Researcher: The target is the S1 motif domain of Arabidopsis thaliana chloroplastic PIGMENT DEFECTIVE 338: NEPIEVKITEWNTGGLLTRIEGLRAFIPKQELVKKVNTFTELKENVGRRFLVQITRLNEDKNDLILSEK

The starting nanobody, numbered sequentially like the target, is: EVQLLESGGGLVQPGGSLRLSCAASGFTFETYTMSWVRQAPGKGPEWVSGIVEVGDYPYYADSVKGRFTISRDNSKNTLYLQMNSLRAEDTAVYYCARERRGGGDGDGLFAYRGQGTLVTVSS

Modelled complex:
């Protein structure tokens, strides 16, 4: 469960999007240490770096779910 | 062209259940975050629930958490909302919405939505 640094590339209403080694990855907003209350606060994270852990790997879809916590 | 068609609304008693469906066409359904947005009579729109295309990850407004379940069937291009333990305050027109990719300003975030389906919760 070694943490990984990621750079946020996009956002949606549920959280933050990034990629790890080409795979799509998503940090749910409830998995962020700092609470976000508005969509503007989510958008402001685009381009920022977060230290995260992988909590779910879907090999069939090559999707990763991440957590900052 | 993007088309979203909601169905499954109706009249139900408090404590009851309904399952809403949204048939999607005109876009690559599985690559978009999808949401349900509702609008009660005389009120502004309220976001209810979404399901992120990455991992099909569901998320909910606090007002519906534990009572509603969003899901999607990407092979059928269909979005669902299972609504349990319904309350009078859940009365609204429910819209299926495709979230704008990459985000956007307020009105543009849910610009792609259907005509809605009416849910009435009343004794």
């Amino acid at each position: 469960n070694e943490p990984i640094e990621v750079k946020i590339t996009e956002w949606n209403t549920g959280g933050l999007l990034t990629r790890i080694e080409g795979l799509r990855a998503f940090i749910p907003k409830q998995e962020l240490v700092k609470k976000v209350n508005t969509f503007t606060e989510l958008k402001e994270n685009v381009g920022r770096r977060f230290l995260v852990q992988i909590t779910r790997l879907n090999e069939d879809k090559n999707d990763l779910i991440l957590s900052e916590k | 062209e993007v088309q979203l068609l909601e169905s499954g609304g109706g009249l139900v008693q408090p404590g009851g259940s309904l399952r809403l469906s949204c048939a999607a066409s005109g876009f690559t359904f599985e690559t978009y975050t999808m949401s349900w947005v509702r609008q009660a009579p005389g009120k502004g729109p309220e976001w209810v629930s979404g399901i992120v295309e990455v991992g099909d990850y569901p998320y909910y407004a606090d007002s519906v958490k534990g009572r509603f379940t969003i899901s999607r069937d990407n092979s059928k291009n269909t979005l669902y909302l299972q609504m349990n333990s319904l309350r009078a305050e859940d009365t609204a027109v429910y819209y299926c919405a495709r979230e704008r990719r990459g985000g956007g300003d307020g009105d543009g975030l849910f610009a792609y939505r259907g005509q809605g389906t009416l849910v009435t919760v009343s004794s």

Modeller: Every structure and effect here comes from a computed assessment of the interface, not from measurement.

Researcher: What does D56Y/Y57K do in the binder's CDR2?

Modeller: Predicted binding is much weaker than for the starting design, which remains the reference. D56 forms a salt bridge with target K61, while Y57 lies against target F26, P28 and I65 and hydrogen-bonds to Q30. Both interactions are plausibly disrupted, though the candidate cannot be placed reliably.

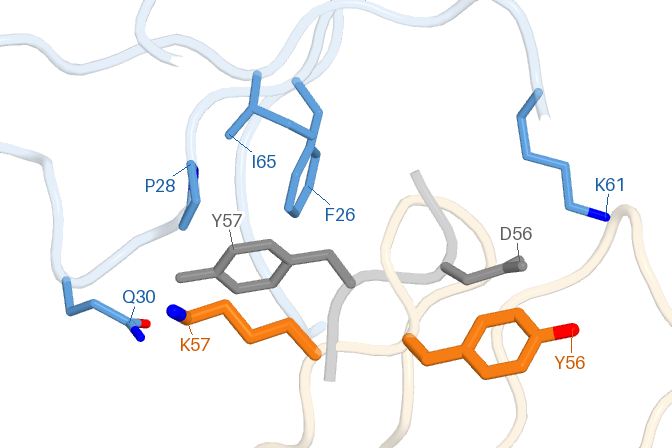
D56Y/Y57K, with old side chains gray, new ones orange, and target F26, P28, Q30, K61 and I65 blue. Each close-up shows one of several predicted models, with close polar atoms joined by dashes; a bond that most other predictions lack is treated as absent in the text.

Researcher: And V54M/G103L?

Modeller: It is predicted to be deleterious. V54 nestles among target L17, R24, A25, F26 and D63; the longer methionine loses L17 and A25. In CDR3, L103 finds no lasting partner.

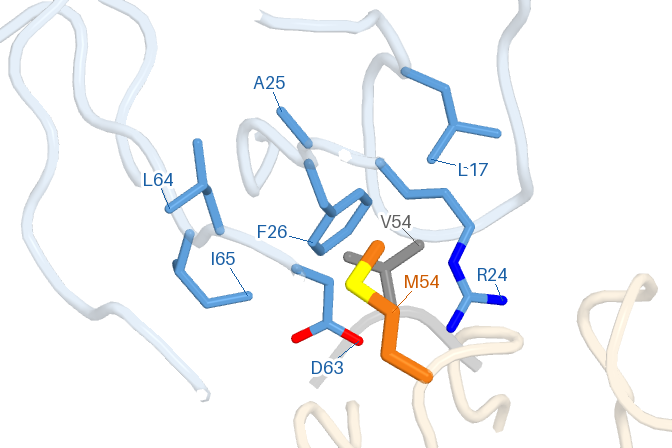
V54M beside target L17, R24, A25 and F26.

Researcher: What about V54I/G55L?

Modeller: This candidate is expected to be a weaker binder. L55 gains side-chain contact with target R56, N58 and I65, but I54 loses target L17 and A25, and binder D56 loses its salt bridge.

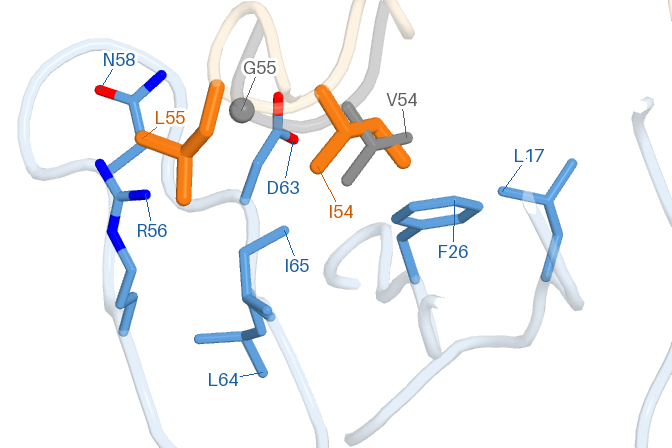
V54I/G55L near target F26, R56, N58 and I65.

Researcher: How does V52I/D56N fare?

Modeller: Predicted binding is weaker, with no dependable arrangement of the complex. V52 rests on target N12 and F26, where extra bulk may not fit, and asparagine lacks the charge that pairs with target K61.

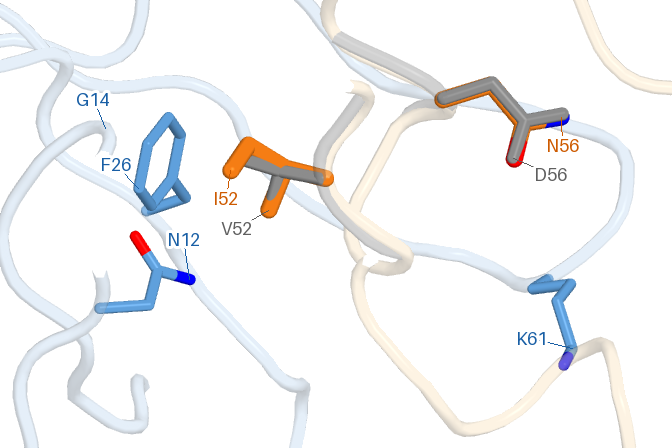
V52I/D56N with target N12, F26 and K61.

Researcher: And E30D/G55L?

Modeller: It is predicted to be beneficial and becomes the reference. In CDR1, the previously unengaged position 30 gains a backbone hydrogen bond to target R24. L55 covers target R56, N58 and I65 while keeping the backbone bond to D63. Since G55L also accompanies V54I above, that earlier setback may reflect the isoleucine, though D30 could be helping here.

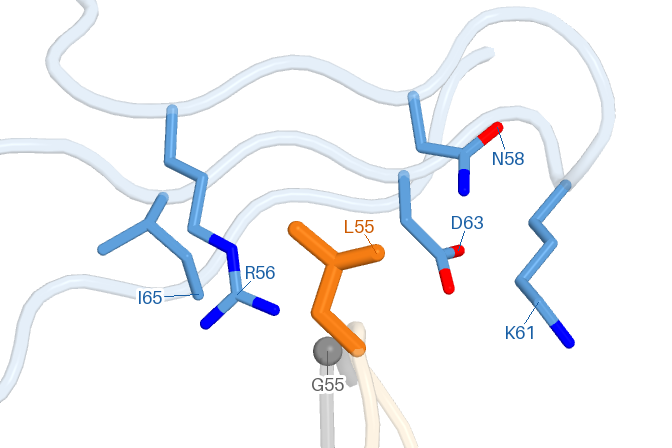
G55L beside target R56, N58, D63 and I65.

Researcher: What follows from L55A/R101Y?

Modeller: Predicted binding is stronger, and both edits carry forward. R101 only grazes target E10, whereas tyrosine spreads across E10, W11, N12 and L17. A55 gives up side-chain contact with target R56 and D63, so the aromatic ring may outweigh a loss there, but the edits are not separated.

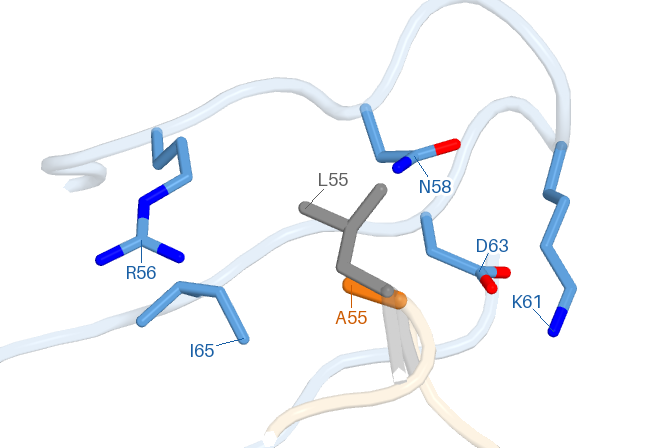
L55A beside target R56, N58, D63 and I65.

Researcher: What about Y57S/G103R?

Modeller: It is expected to be a weaker binder than the reference. Serine is too short to replace the ring on target F26 and P28 or the bond to Q30. Position 103 trades a backbone bond to target K43 for contact with V46, and binder Y101 loses some packing.

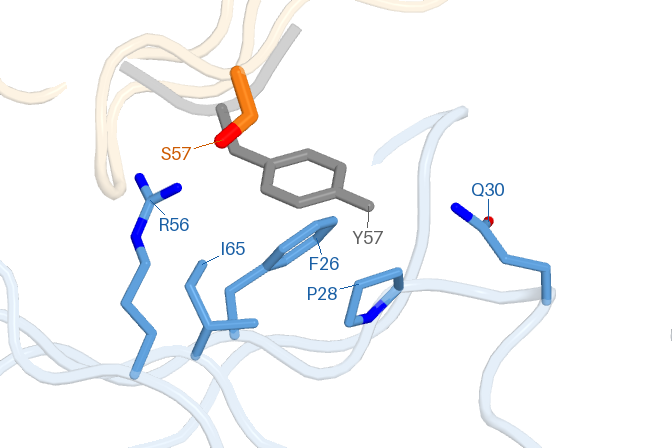
Y57S with target F26, P28, Q30 and I65.

Researcher: And V54W/Y101V?

Modeller: The pair is predicted to be strongly deleterious. Tryptophan reaches target L17 but leaves R24 and A25, and binder D30 and E53 lose their backbone bonds to R24, suggesting that the bulk displaces the loops. V101 merely brushes target E10, abandoning the patch that tyrosine covers.

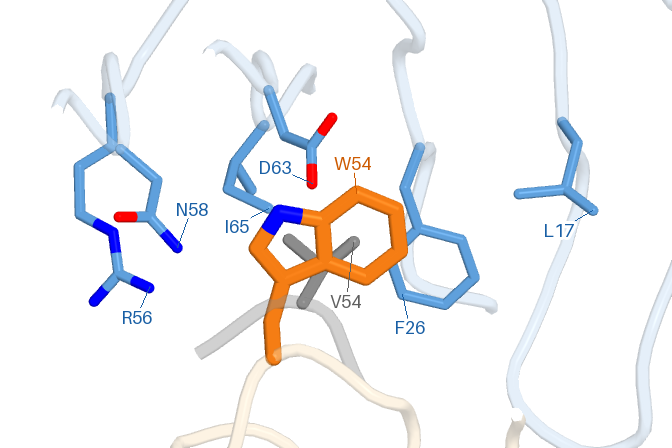
V54W near target L17, F26 and D63, with the old binder laid onto the new pose.

Researcher: How about V54E/D56Q?

Modeller: Predicted binding is far weaker, and the geometry is uncertain. Glutamate would put a negative charge beside target F26 and acidic D63, while glutamine cannot form the salt bridge to target K61.

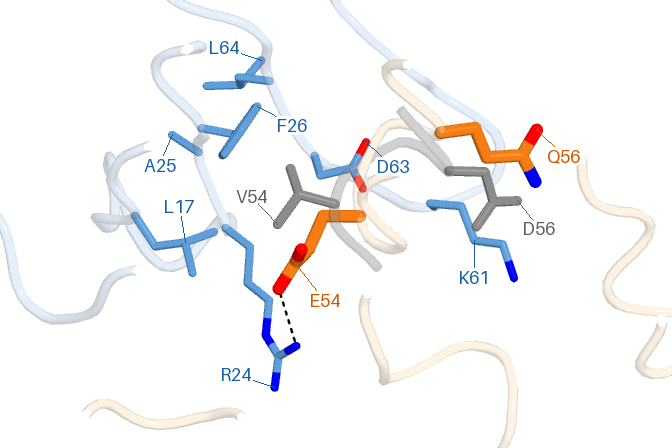
V54E/D56Q near target F26, K61 and D63.

Researcher: What does A55M/D107E give?

Modeller: This candidate is expected to be a stronger binder and is the new reference. Alanine touches target N58 and I65; flexible methionine adds target R56, L57, D63 and L64, retaining the backbone bond to D63. Binder position 107 has no persistent contact either way, making methionine the likelier contributor.

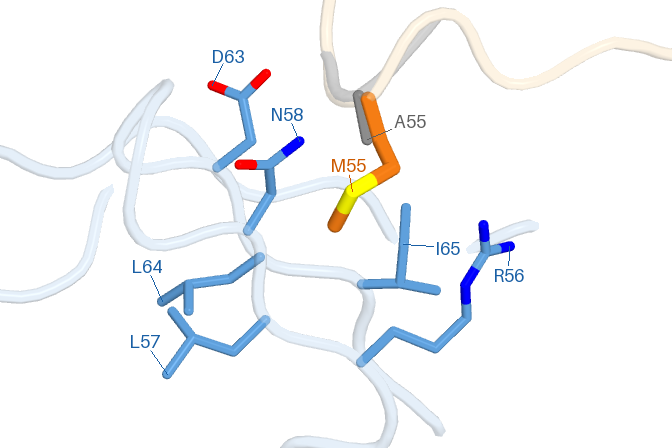
A55M among target R56, L57, N58, D63, L64 and I65.

Researcher: And D56G/L109P?

Modeller: It is predicted to be deleterious. Glycine removes the salt bridge to target K61. L109 spans two target aromatics, W11 and F39, whereas proline reaches only F39.

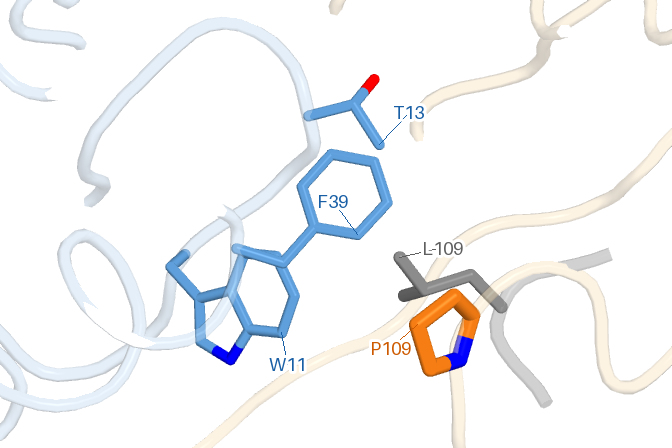
L109P with target W11, T13 and F39.

Researcher: What about G104S/L109F?

Modeller: Predicted binding is weaker. Phenylalanine keeps target W11 but exchanges F39 for T13, suggesting that shape matters as well as hydrophobicity. Position 104 only skims target K43 with either residue.

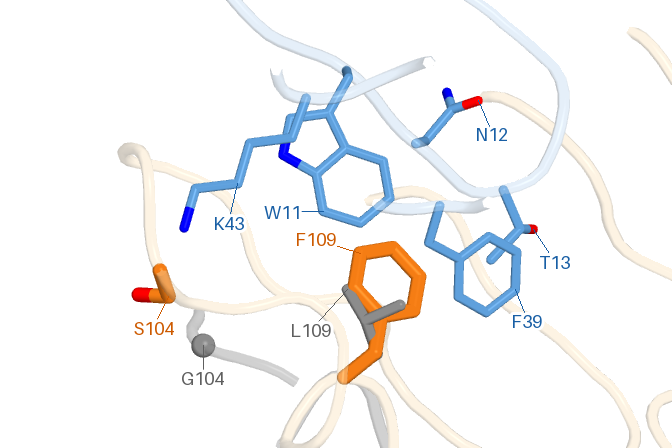
G104S/L109F near target W11, T13, F39 and K43.

Researcher: How does M55G/Y57F compare?

Modeller: It is expected to be a much weaker binder. Glycine offers backbone bonds but none of methionine's packing. Phenylalanine preserves the ring contacts but lacks the hydroxyl that bonds to target Q30. Either loss could matter.

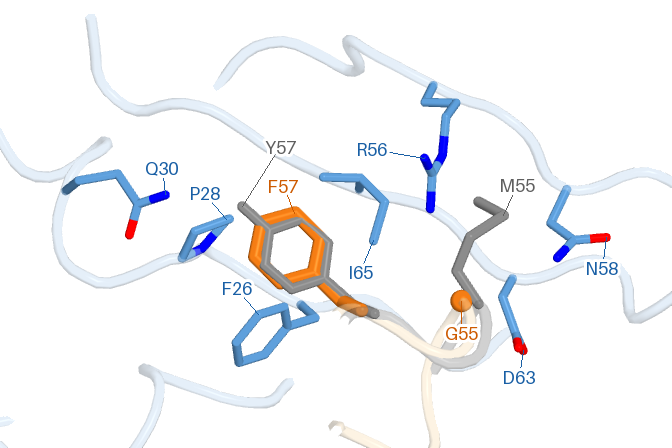
M55G/Y57F with target F26, Q30, N58 and I65.

Researcher: And T33Q/V54I?

Modeller: Predicted binding is much weaker, even though Q33 keeps threonine's hydrogen bond to target N12 and adds one to T13. I54 loses target A25, both backbone bonds to target R24 disappear, and binder L109 leaves target W11. The larger side chains may shift how the binder sits.

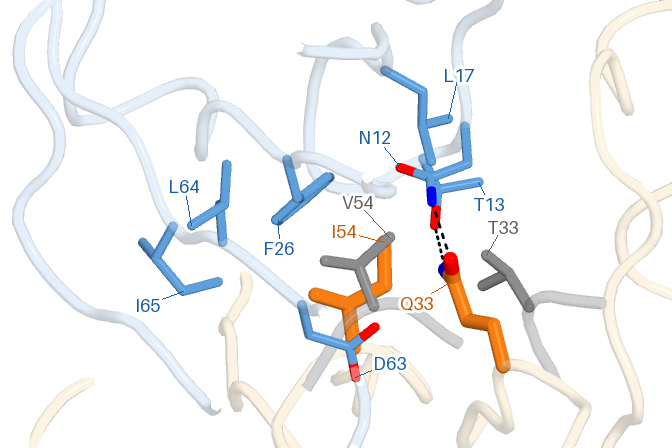
T33Q/V54I near target N12, T13, F26 and D63.

Researcher: What about V54T/L109Q?

Modeller: This is predicted to be strongly deleterious. Threonine resembles valine in size but loses target R24, while Q109 loses target F39. Both add polarity where nonpolar packing seems preferred.

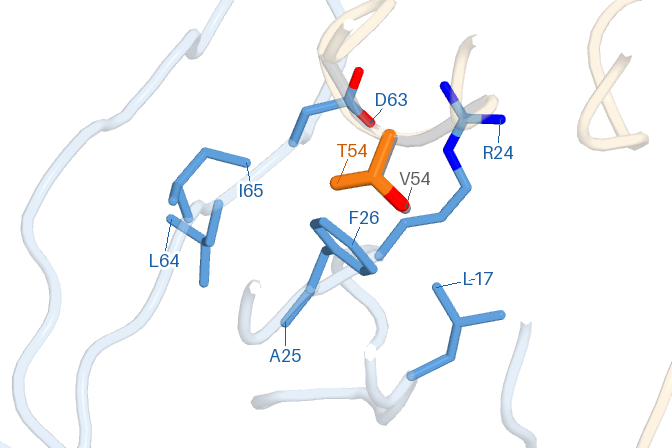
V54T beside target R24, A25, F26 and D63.

Researcher: And M55G/Y101R?

Modeller: Restoring these starting residues makes predicted binding far weaker. G55 retains only a backbone bond to target D63, and R101 gives up target W11, N12 and L17 for a glancing touch on E10.

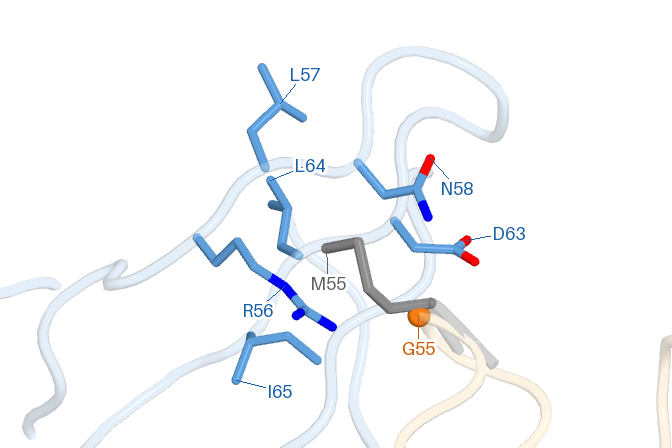
M55G among target R56, L57, N58 and I65.

Researcher: What does T33Y/L109V do?

Modeller: The candidate is expected to be a far weaker binder. Its placement is unreliable, so the reasons are tentative: tyrosine may crowd target N12, and valine may be too short to span target W11 and F39.

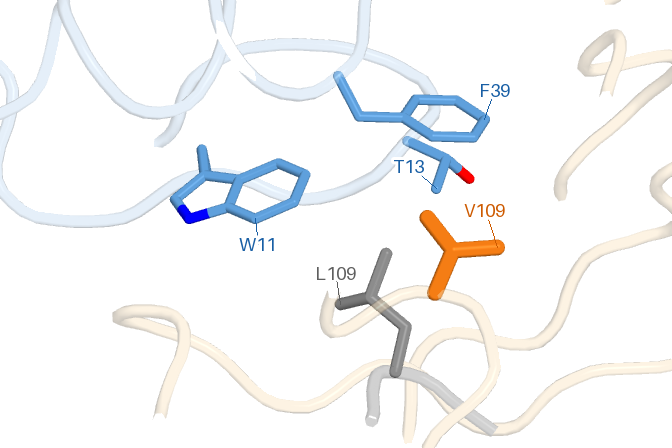
L109V with target W11, T13 and F39.

Researcher: And V54W/M55Y?

Modeller: Predicted binding is much weaker, with no trustworthy pose. Two adjacent aromatics may overfill the space around target F26, D63 and I65 that valine and methionine occupy.

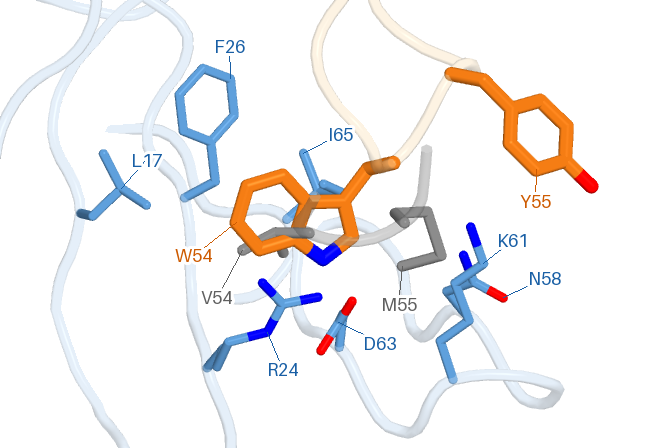
V54W/M55Y near target F26, N58, D63 and I65.

Researcher: Which design comes out best overall?

Modeller: The reference carrying E30D/G55M/R101Y/D107E has a confidently modelled interface and far stronger predicted binding than the start. Its sequence is: EVQLLESGGGLVQPGGSLRLSCAASGFTFDTYTMSWVRQAPGKGPEWVSGIVEVMDYPYYADSVKGRFTISRDNSKNTLYLQMNSLRAEDTAVYYCARERYGGGDGEGLFAYRGQGTLVTVSS

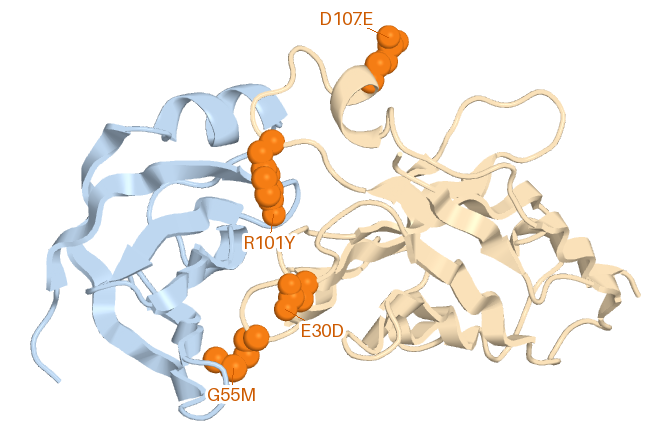
The whole final complex, with the target pale blue, the binder pale orange and side chains differing from the start as orange spheres.

Researcher: What does this target want from a binder?

Modeller: The predictions favor a closely fitted CDR2: small, nonpolar V54 against target A25 and F26; long, flexible M55 across target R56 to N58 and D63 to I65; acidic D56 opposite target K61; and Y57, with its ring on target F26 and P28 and its hydroxyl toward Q30. In CDR3, they favor aromatic Y101 over target W11, N12 and L17, and leucine at 109 between target W11 and F39.

Hydrogen bonds surround this packing, from binder T33 to target N12, binder Y59 and E99 to target T13, and the backbone at binder D30 and E53 to target R24.

The predictions disfavor enlarging 33, 52 or 54, making 54 polar, removing the charge at 56, returning 55 to glycine, or replacing Y57, Y101 or L109. Because the edits come in pairs, each single-position preference remains an inference.